# Fitting a minibinder to an archaeal restriction endonuclease

The binder covers a mixed surface on its target, an archaeal restriction endonuclease: the exposed edge of a beta strand, a neighboring helix rich in charged residues, and an acidic stretch near the C terminus. All structures and binding outcomes here are computed, and none has been tested experimentally.

Target sequence: MRRTDPGERWGDVVADSDATAAEYRDRGWTAVAAHPGDVNPVADAARVDVLLPGSEFEEANALVGDAEIDAVRVYAAAGEGVEYRLVVAEDDDAAVAVCVPTYLGTDEFEVLRAAADAAGALTVRLRPLDDRDVVEIDVTDPAVFFDEPADA

Starting binder, 65 residues: MRRYYYYVRVPGPNGFEYEHRDSVDVDDDDLDDDYDVVYYERRYLGHRYLLEVTRKGVEVTRLPN

The binder's second strand runs along target residues R73 to A77. The helix presents target R9 through R27, and the acidic tail includes target D141, D147 and E148. Below, target residues are always labelled as such, and all other residues belong to the binder. Each candidate is built from the best design so far and compared with it.

## The second strand and its flanks

Q: Would you keep or drop a candidate with Y7->I, Y18->Q and R21->Y?

A: Drop it; predicted binding suffers badly. No reliable pose emerges, so we know only what is at stake: Y7 lies against the target's tail, Y18 hydrogen-bonds to target D16, and R21 forms salt bridges with target D141 and D147.

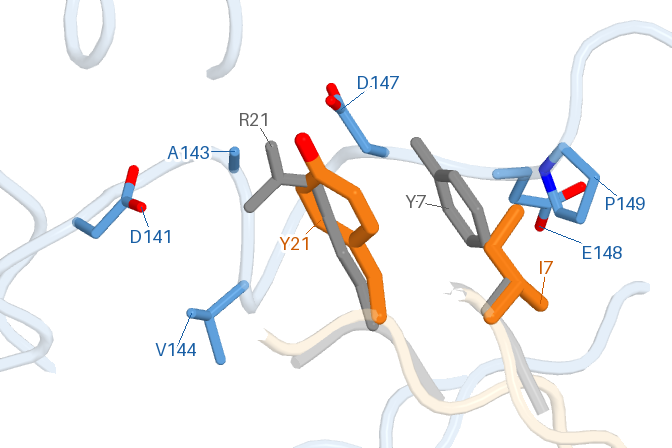
R21->Y and Y7->I are overlaid on the earlier pose near target D141, D147 and P149, with old side chains gray, new ones orange and target residues blue. In every panel, a dashed line is a polar contact in that particular model; the text counts only contacts that most of the models share.

Q: How is binding affected by Y18->D, E19->R and R21->N?

A: Very negatively, in the prediction. The binder cannot be placed with confidence. An aspartate replacing Y18 might repel target D16, but the three effects cannot be separated.

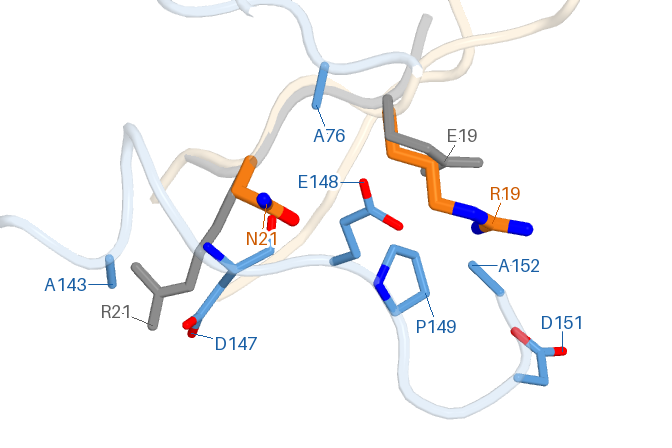
R21->N and E19->R are overlaid on the earlier pose near target A76 and D147.

Q: True or false: F16->I would favor binding.

A: True; the predicted gain is large, and the edit carries forward. Both side chains touch target R9 and V13, but isoleucine trades target A77 for target D12. A compact, branched hydrophobic group may fit this helix better than a ring.

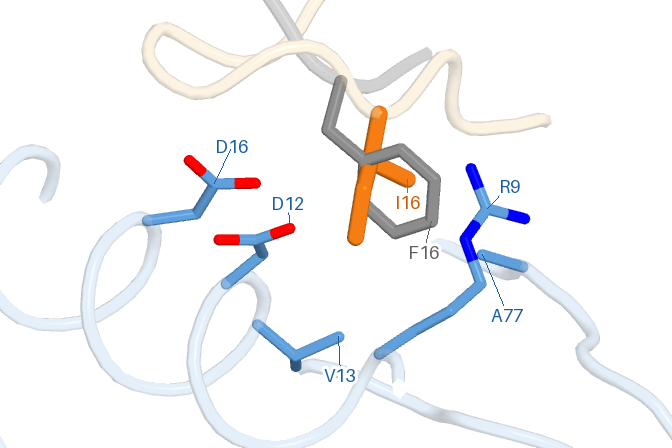
F16->I is shown with target R9, D12, V13 and A77.

Q: Would you keep or drop Y18->H with Y44->V?

A: Drop it; computed binding is far weaker, with no dependable pose. Y18 normally spans target D16 and target Y75 to A77, a reach histidine may lack. Y44, on the third strand, also has contacts to lose, with target R73 and Y75.

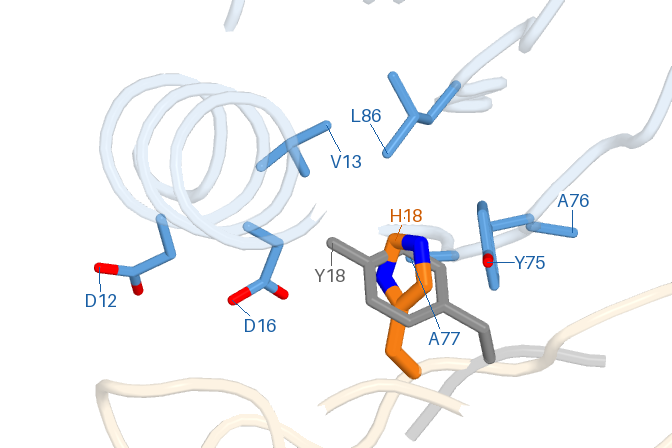
Y18->H is shown with target D16, Y75, A76 and A77.

## The turn beside the helix and the adjoining strands

Q: What do P13->H, I16->E and D22->Y do to binding?

A: They are predicted to weaken it greatly, and the pose is uncertain. Glutamate would bring negative charge near target D12, while tyrosine cannot replace D22's salt bridge to target R73. Either could contribute, as could the proline's loss.

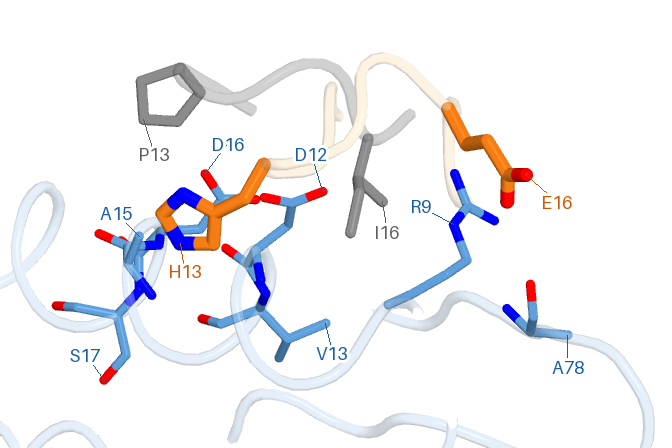
I16->E and P13->H are overlaid on the earlier pose near target R9, D12 and D16.

Q: True or false: Y7->L, G12->A and N14->S would improve on the best design so far.

A: True; modelled binding improves, and all three carry forward. A12 rests against target D16, which glycine only grazes. S14 retains the hydrogen bonds to target D16 and adds contact with target D12, while L7 lets go of the tail. A closer fit at the turn may outweigh that loss and some packing lost elsewhere.

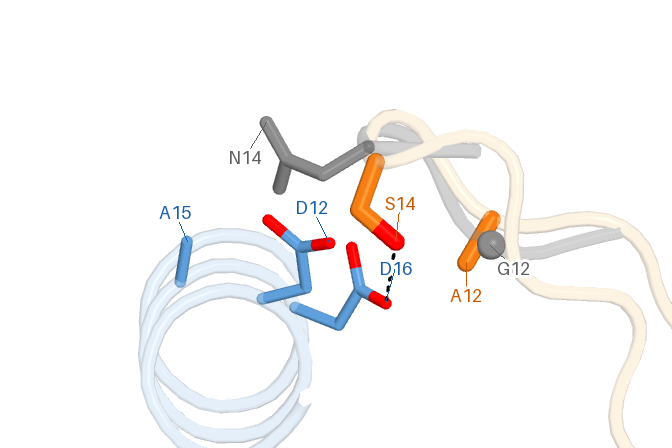
N14->S and G12->A are shown with target D12, A15 and D16.

Q: Would you keep or drop Y18->R, R21->F and R43->M?

A: Drop them; expected binding falls sharply, and no trustworthy pose remains. The edits remove Y18's ring from the center of the interface, alter a contact with target D147, and forfeit R43's salt bridge to target E23.

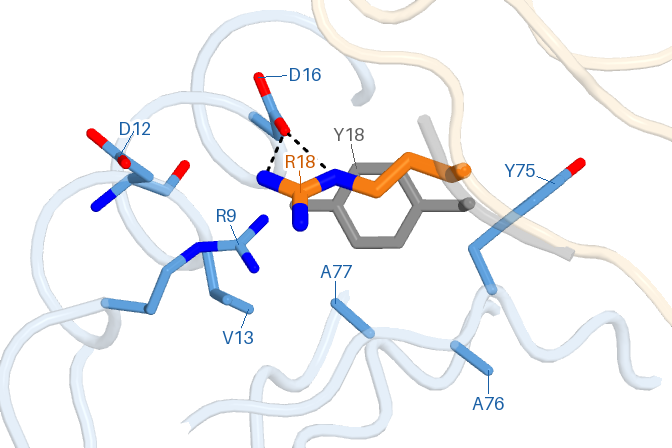
Y18->R is shown with target V13, D16 and Y75.

Q: How does binding respond to S14->E, E19->D and L45->V?

A: Very poorly, by prediction. Without a credible pose, the reasons are guesses: E14 may repel target D12 and D16, and valine may fall short of target T20 and Y75, which the loop residue L45 reaches.

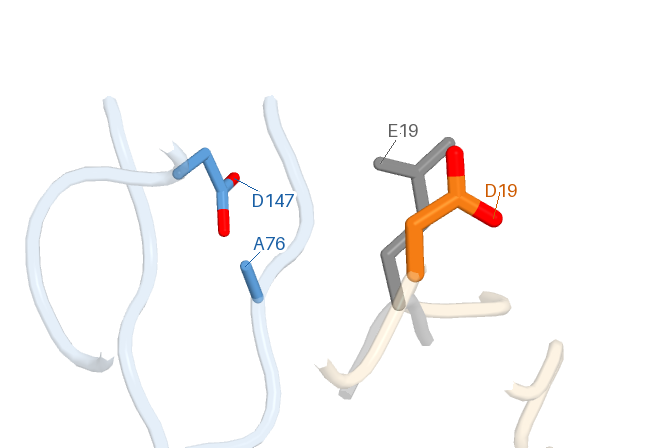
E19->D is overlaid on the earlier pose near target A76 and D147.

## The acidic tail and the helix face

Q: True or false: E19->R with R21->V would favor binding.

A: False; predicted binding stays about level, so neither edit is kept. R19 preserves the backbone hydrogen bond to target A76 and gains a salt bridge to target D147, but approaches the like-charged target R85. V21 nestles against target V144, D147 and P149. Gains and costs may cancel.

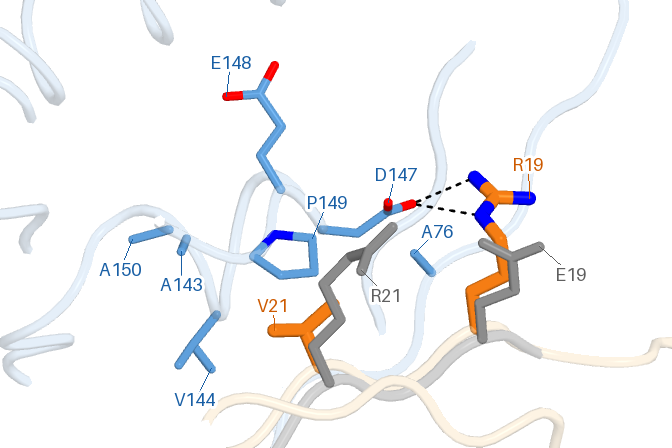
E19->R and R21->V are shown with target A76, V144, D147 and P149.

Q: Would you keep or drop A12->R with Y44->V?

A: Either way; computed binding hardly shifts, and the best design so far stands. R12 hydrogen-bonds to target T20 and pairs with target E23, while R43 loses its own bridge to that residue. V44 retains only target Y75. Valine's apparent tolerance here points to Y18->H as the likelier cause of the earlier loss.

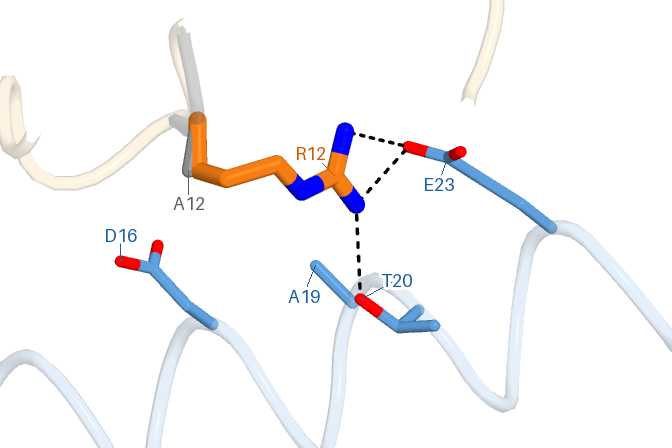
A12->R is shown with target D16, T20 and E23.

Q: How is binding affected by S14->K and R21->K?

A: Negatively, by a wide predicted margin. K14 touches target D12 and A15 but loses the hydrogen bonds to target D16, whereas K21 still engages the tail through the backbone of target D147 and E148. This suggests that opposite charge alone cannot replace well-placed hydrogen bonds at position 14.

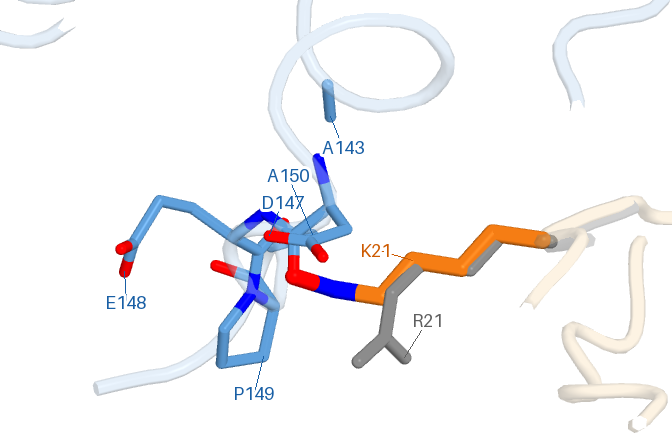
R21->K is shown with target D147, E148 and P149.

Q: True or false: A12->G, P13->A and E59->R would strengthen binding.

A: False; modelled binding is essentially unchanged, and the edits are set aside. G12 nearly loses contact with target D16, while the backbone of A13 gains a hydrogen bond to it, perhaps compensating. Position 59 makes no lasting target contact in either form.

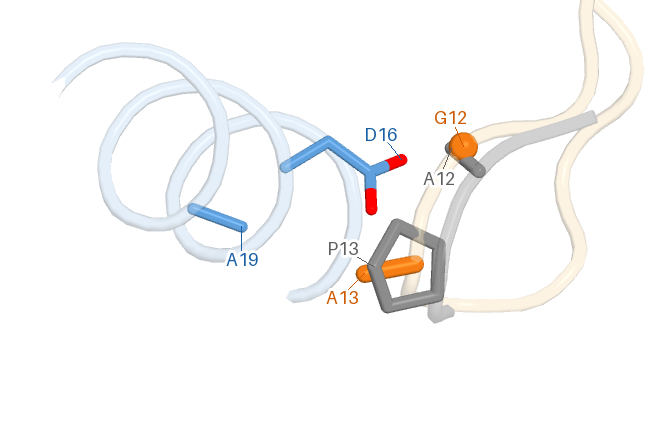
P13->A and A12->G are shown with target D16 and A19.

Q: Would you keep or drop I16->R with H20->N?

A: Drop it; predicted binding suffers greatly. R16 hydrogen-bonds to the backbone of target A78 but puts positive charge beside target R9. N20 preserves histidine's bond to the backbone of target V74 but loses contact with target R73. Repulsion and reduced packing may both matter.

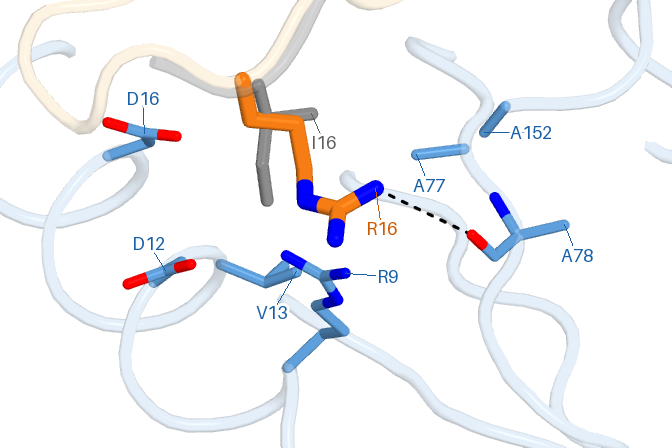
I16->R is shown with target R9, A77 and A78.

Q: How does R21->V alone affect binding?

A: It doesn't, really, in the prediction, so R21 stays. Arginine leans on target D147; valine also meets target V144 and P149, and Y5 gains a hydrogen bond to target D141. Positive charge at position 21 thus appears dispensable despite the acidic surroundings.

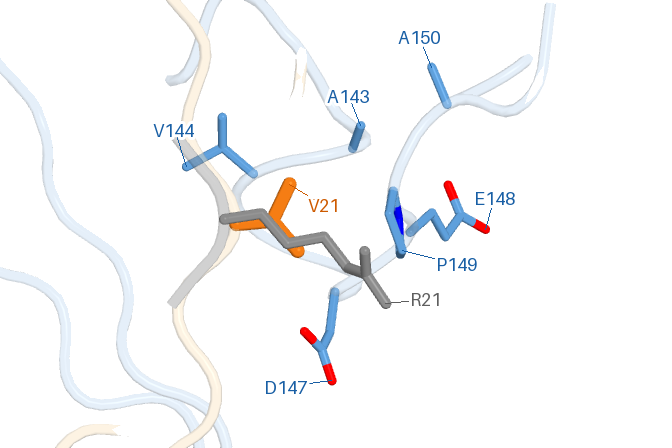
R21->V is shown with target V144, D147 and P149.

Q: True or false: A12->D with L45->F would favor binding.

A: False; it is expected to disfavor binding strongly, and no clear pose results. Aspartate would face target D16 where alanine sits, and phenylalanine might crowd leucine's place beside target T20 and Y75.

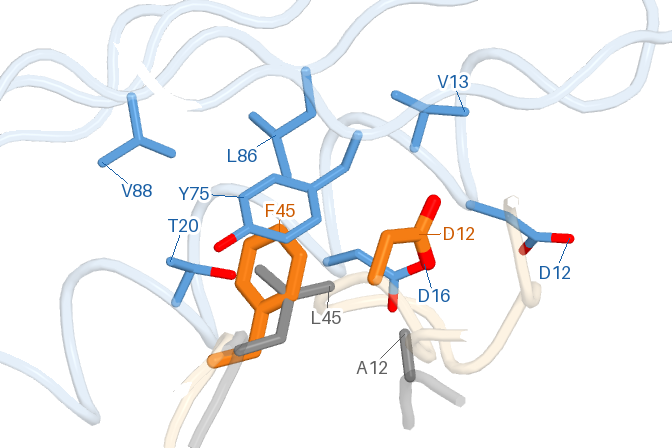
L45->F and A12->D are overlaid on the earlier pose near target D16, T20 and Y75.

Q: Would you keep or drop P13->A with Y35->E?

A: Keep it; predicted binding improves, and both edits carry forward. Proline's contact with target A19 gives way to a faint brush with target D16, and loop position 35 has no stable target contact before or after. These contacts do not explain the gain.

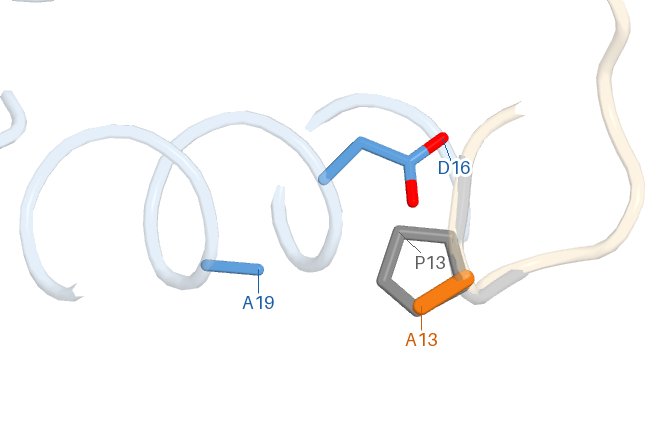
P13->A is shown with target D16 and A19.

## Around target Y75

Q: How is binding affected by E17->D, H20->Y and L45->F?

A: Very negatively, as modelled. Y20 hydrogen-bonds to target R73 but gives up histidine's bond to the backbone of target V74. F45 adds contact with target L86, position 17 still only skims target A76, and S14 loses its backbone bond to target D16. The larger rings may shift how the binder sits.

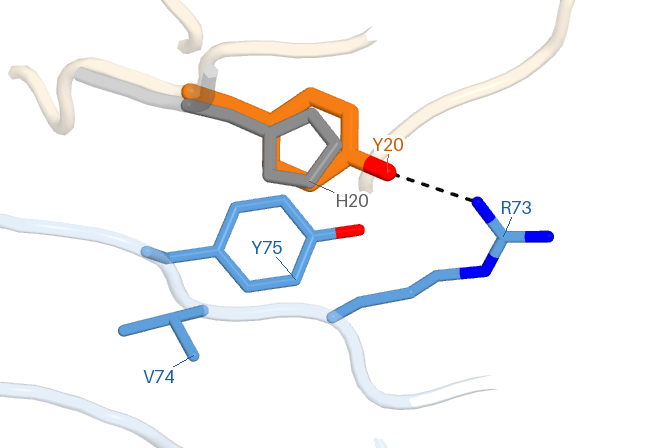
H20->Y is shown with target R73, V74 and Y75.

Q: True or false: Y18->M with H20->Q would help binding.

A: False; predicted binding is far worse, and the placement is unreliable. Both original rings lie against target Y75 while forming hydrogen bonds nearby, a combination that flexible side chains may struggle to reproduce.

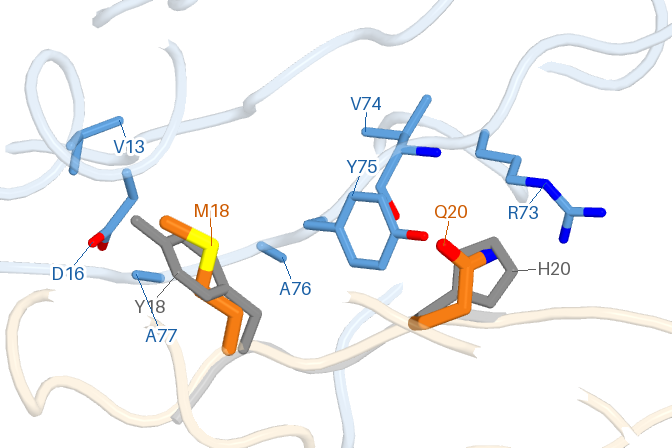
Y18->M and H20->Q are shown with target D16, V74 and Y75.

Q: Would you keep or drop E19->K with L45->K?

A: Drop it; computed binding suffers. K19 preserves the backbone bond to target A76, but it and R21 lose contacts with target D147. K45 still touches target Y75 and hydrogen-bonds to target T20 and the backbone of target D16. Those bonds may not repay the cost of putting a charge in leucine's place.

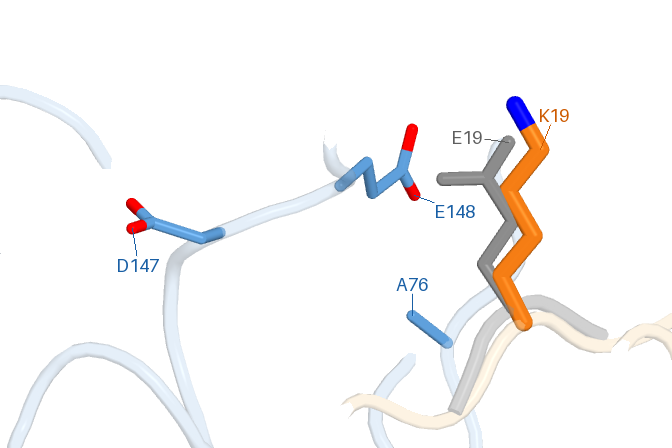
E19->K is shown with target A76, D147 and E148.

## The whole interface

The best design overall carries Y7->L, G12->A, P13->A, N14->S, F16->I and Y35->E. Its modelled interface is confident, and its predicted binding is far better than that of the starting binder.

Final sequence: MRRYYYLVRVPAASGIEYEHRDSVDVDDDDLDDDEDVVYYERRYLGHRYLLEVTRKGVEVTRLPN

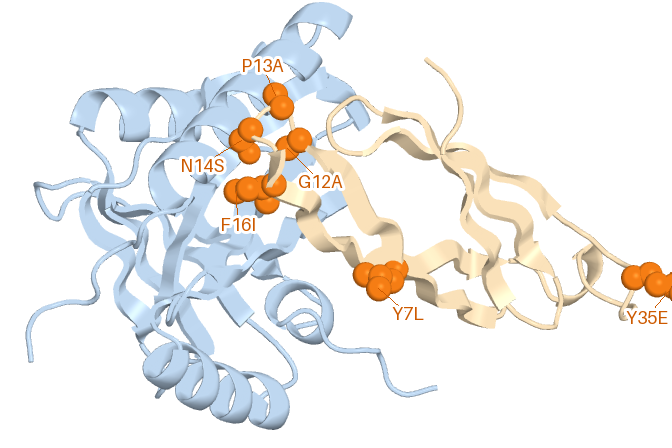
The final complex shows the target in pale blue and the binder in pale orange, with side chains that differ from the start as orange spheres.

The predictions favor a binder strand that pairs with target A76 through the backbone of position 19, flanked by Y18 and H20. These rings lie against target Y75 and hydrogen-bond to target D16 and the backbone of target V74, respectively. L45 adds a medium-sized hydrophobic group beside target T20 and Y75, and D22 pairs with target R73. Every candidate replacing Y18, H20, D22 or L45 fares worse, although none tests such an edit alone.

Along the target's helix, the clearest predicted preference is isoleucine over phenylalanine at position 16. The favored turn has small residues, with alanines at 12 and 13 and a serine at 14 that hydrogen-bonds to target D16. Other positions look more forgiving, since valine at 21 or 44 and arginine at 12 or 19 appear in candidates with little predicted change.

On the evidence of combined edits, the predictions argue against acidic side chains facing target D12 and D16, positive charge beside target R9, lysine at 14 or 45, and bulkier rings at 20 and 45. They favor preserving the close fit around target D16 and Y75 over adding salt bridges at the rim.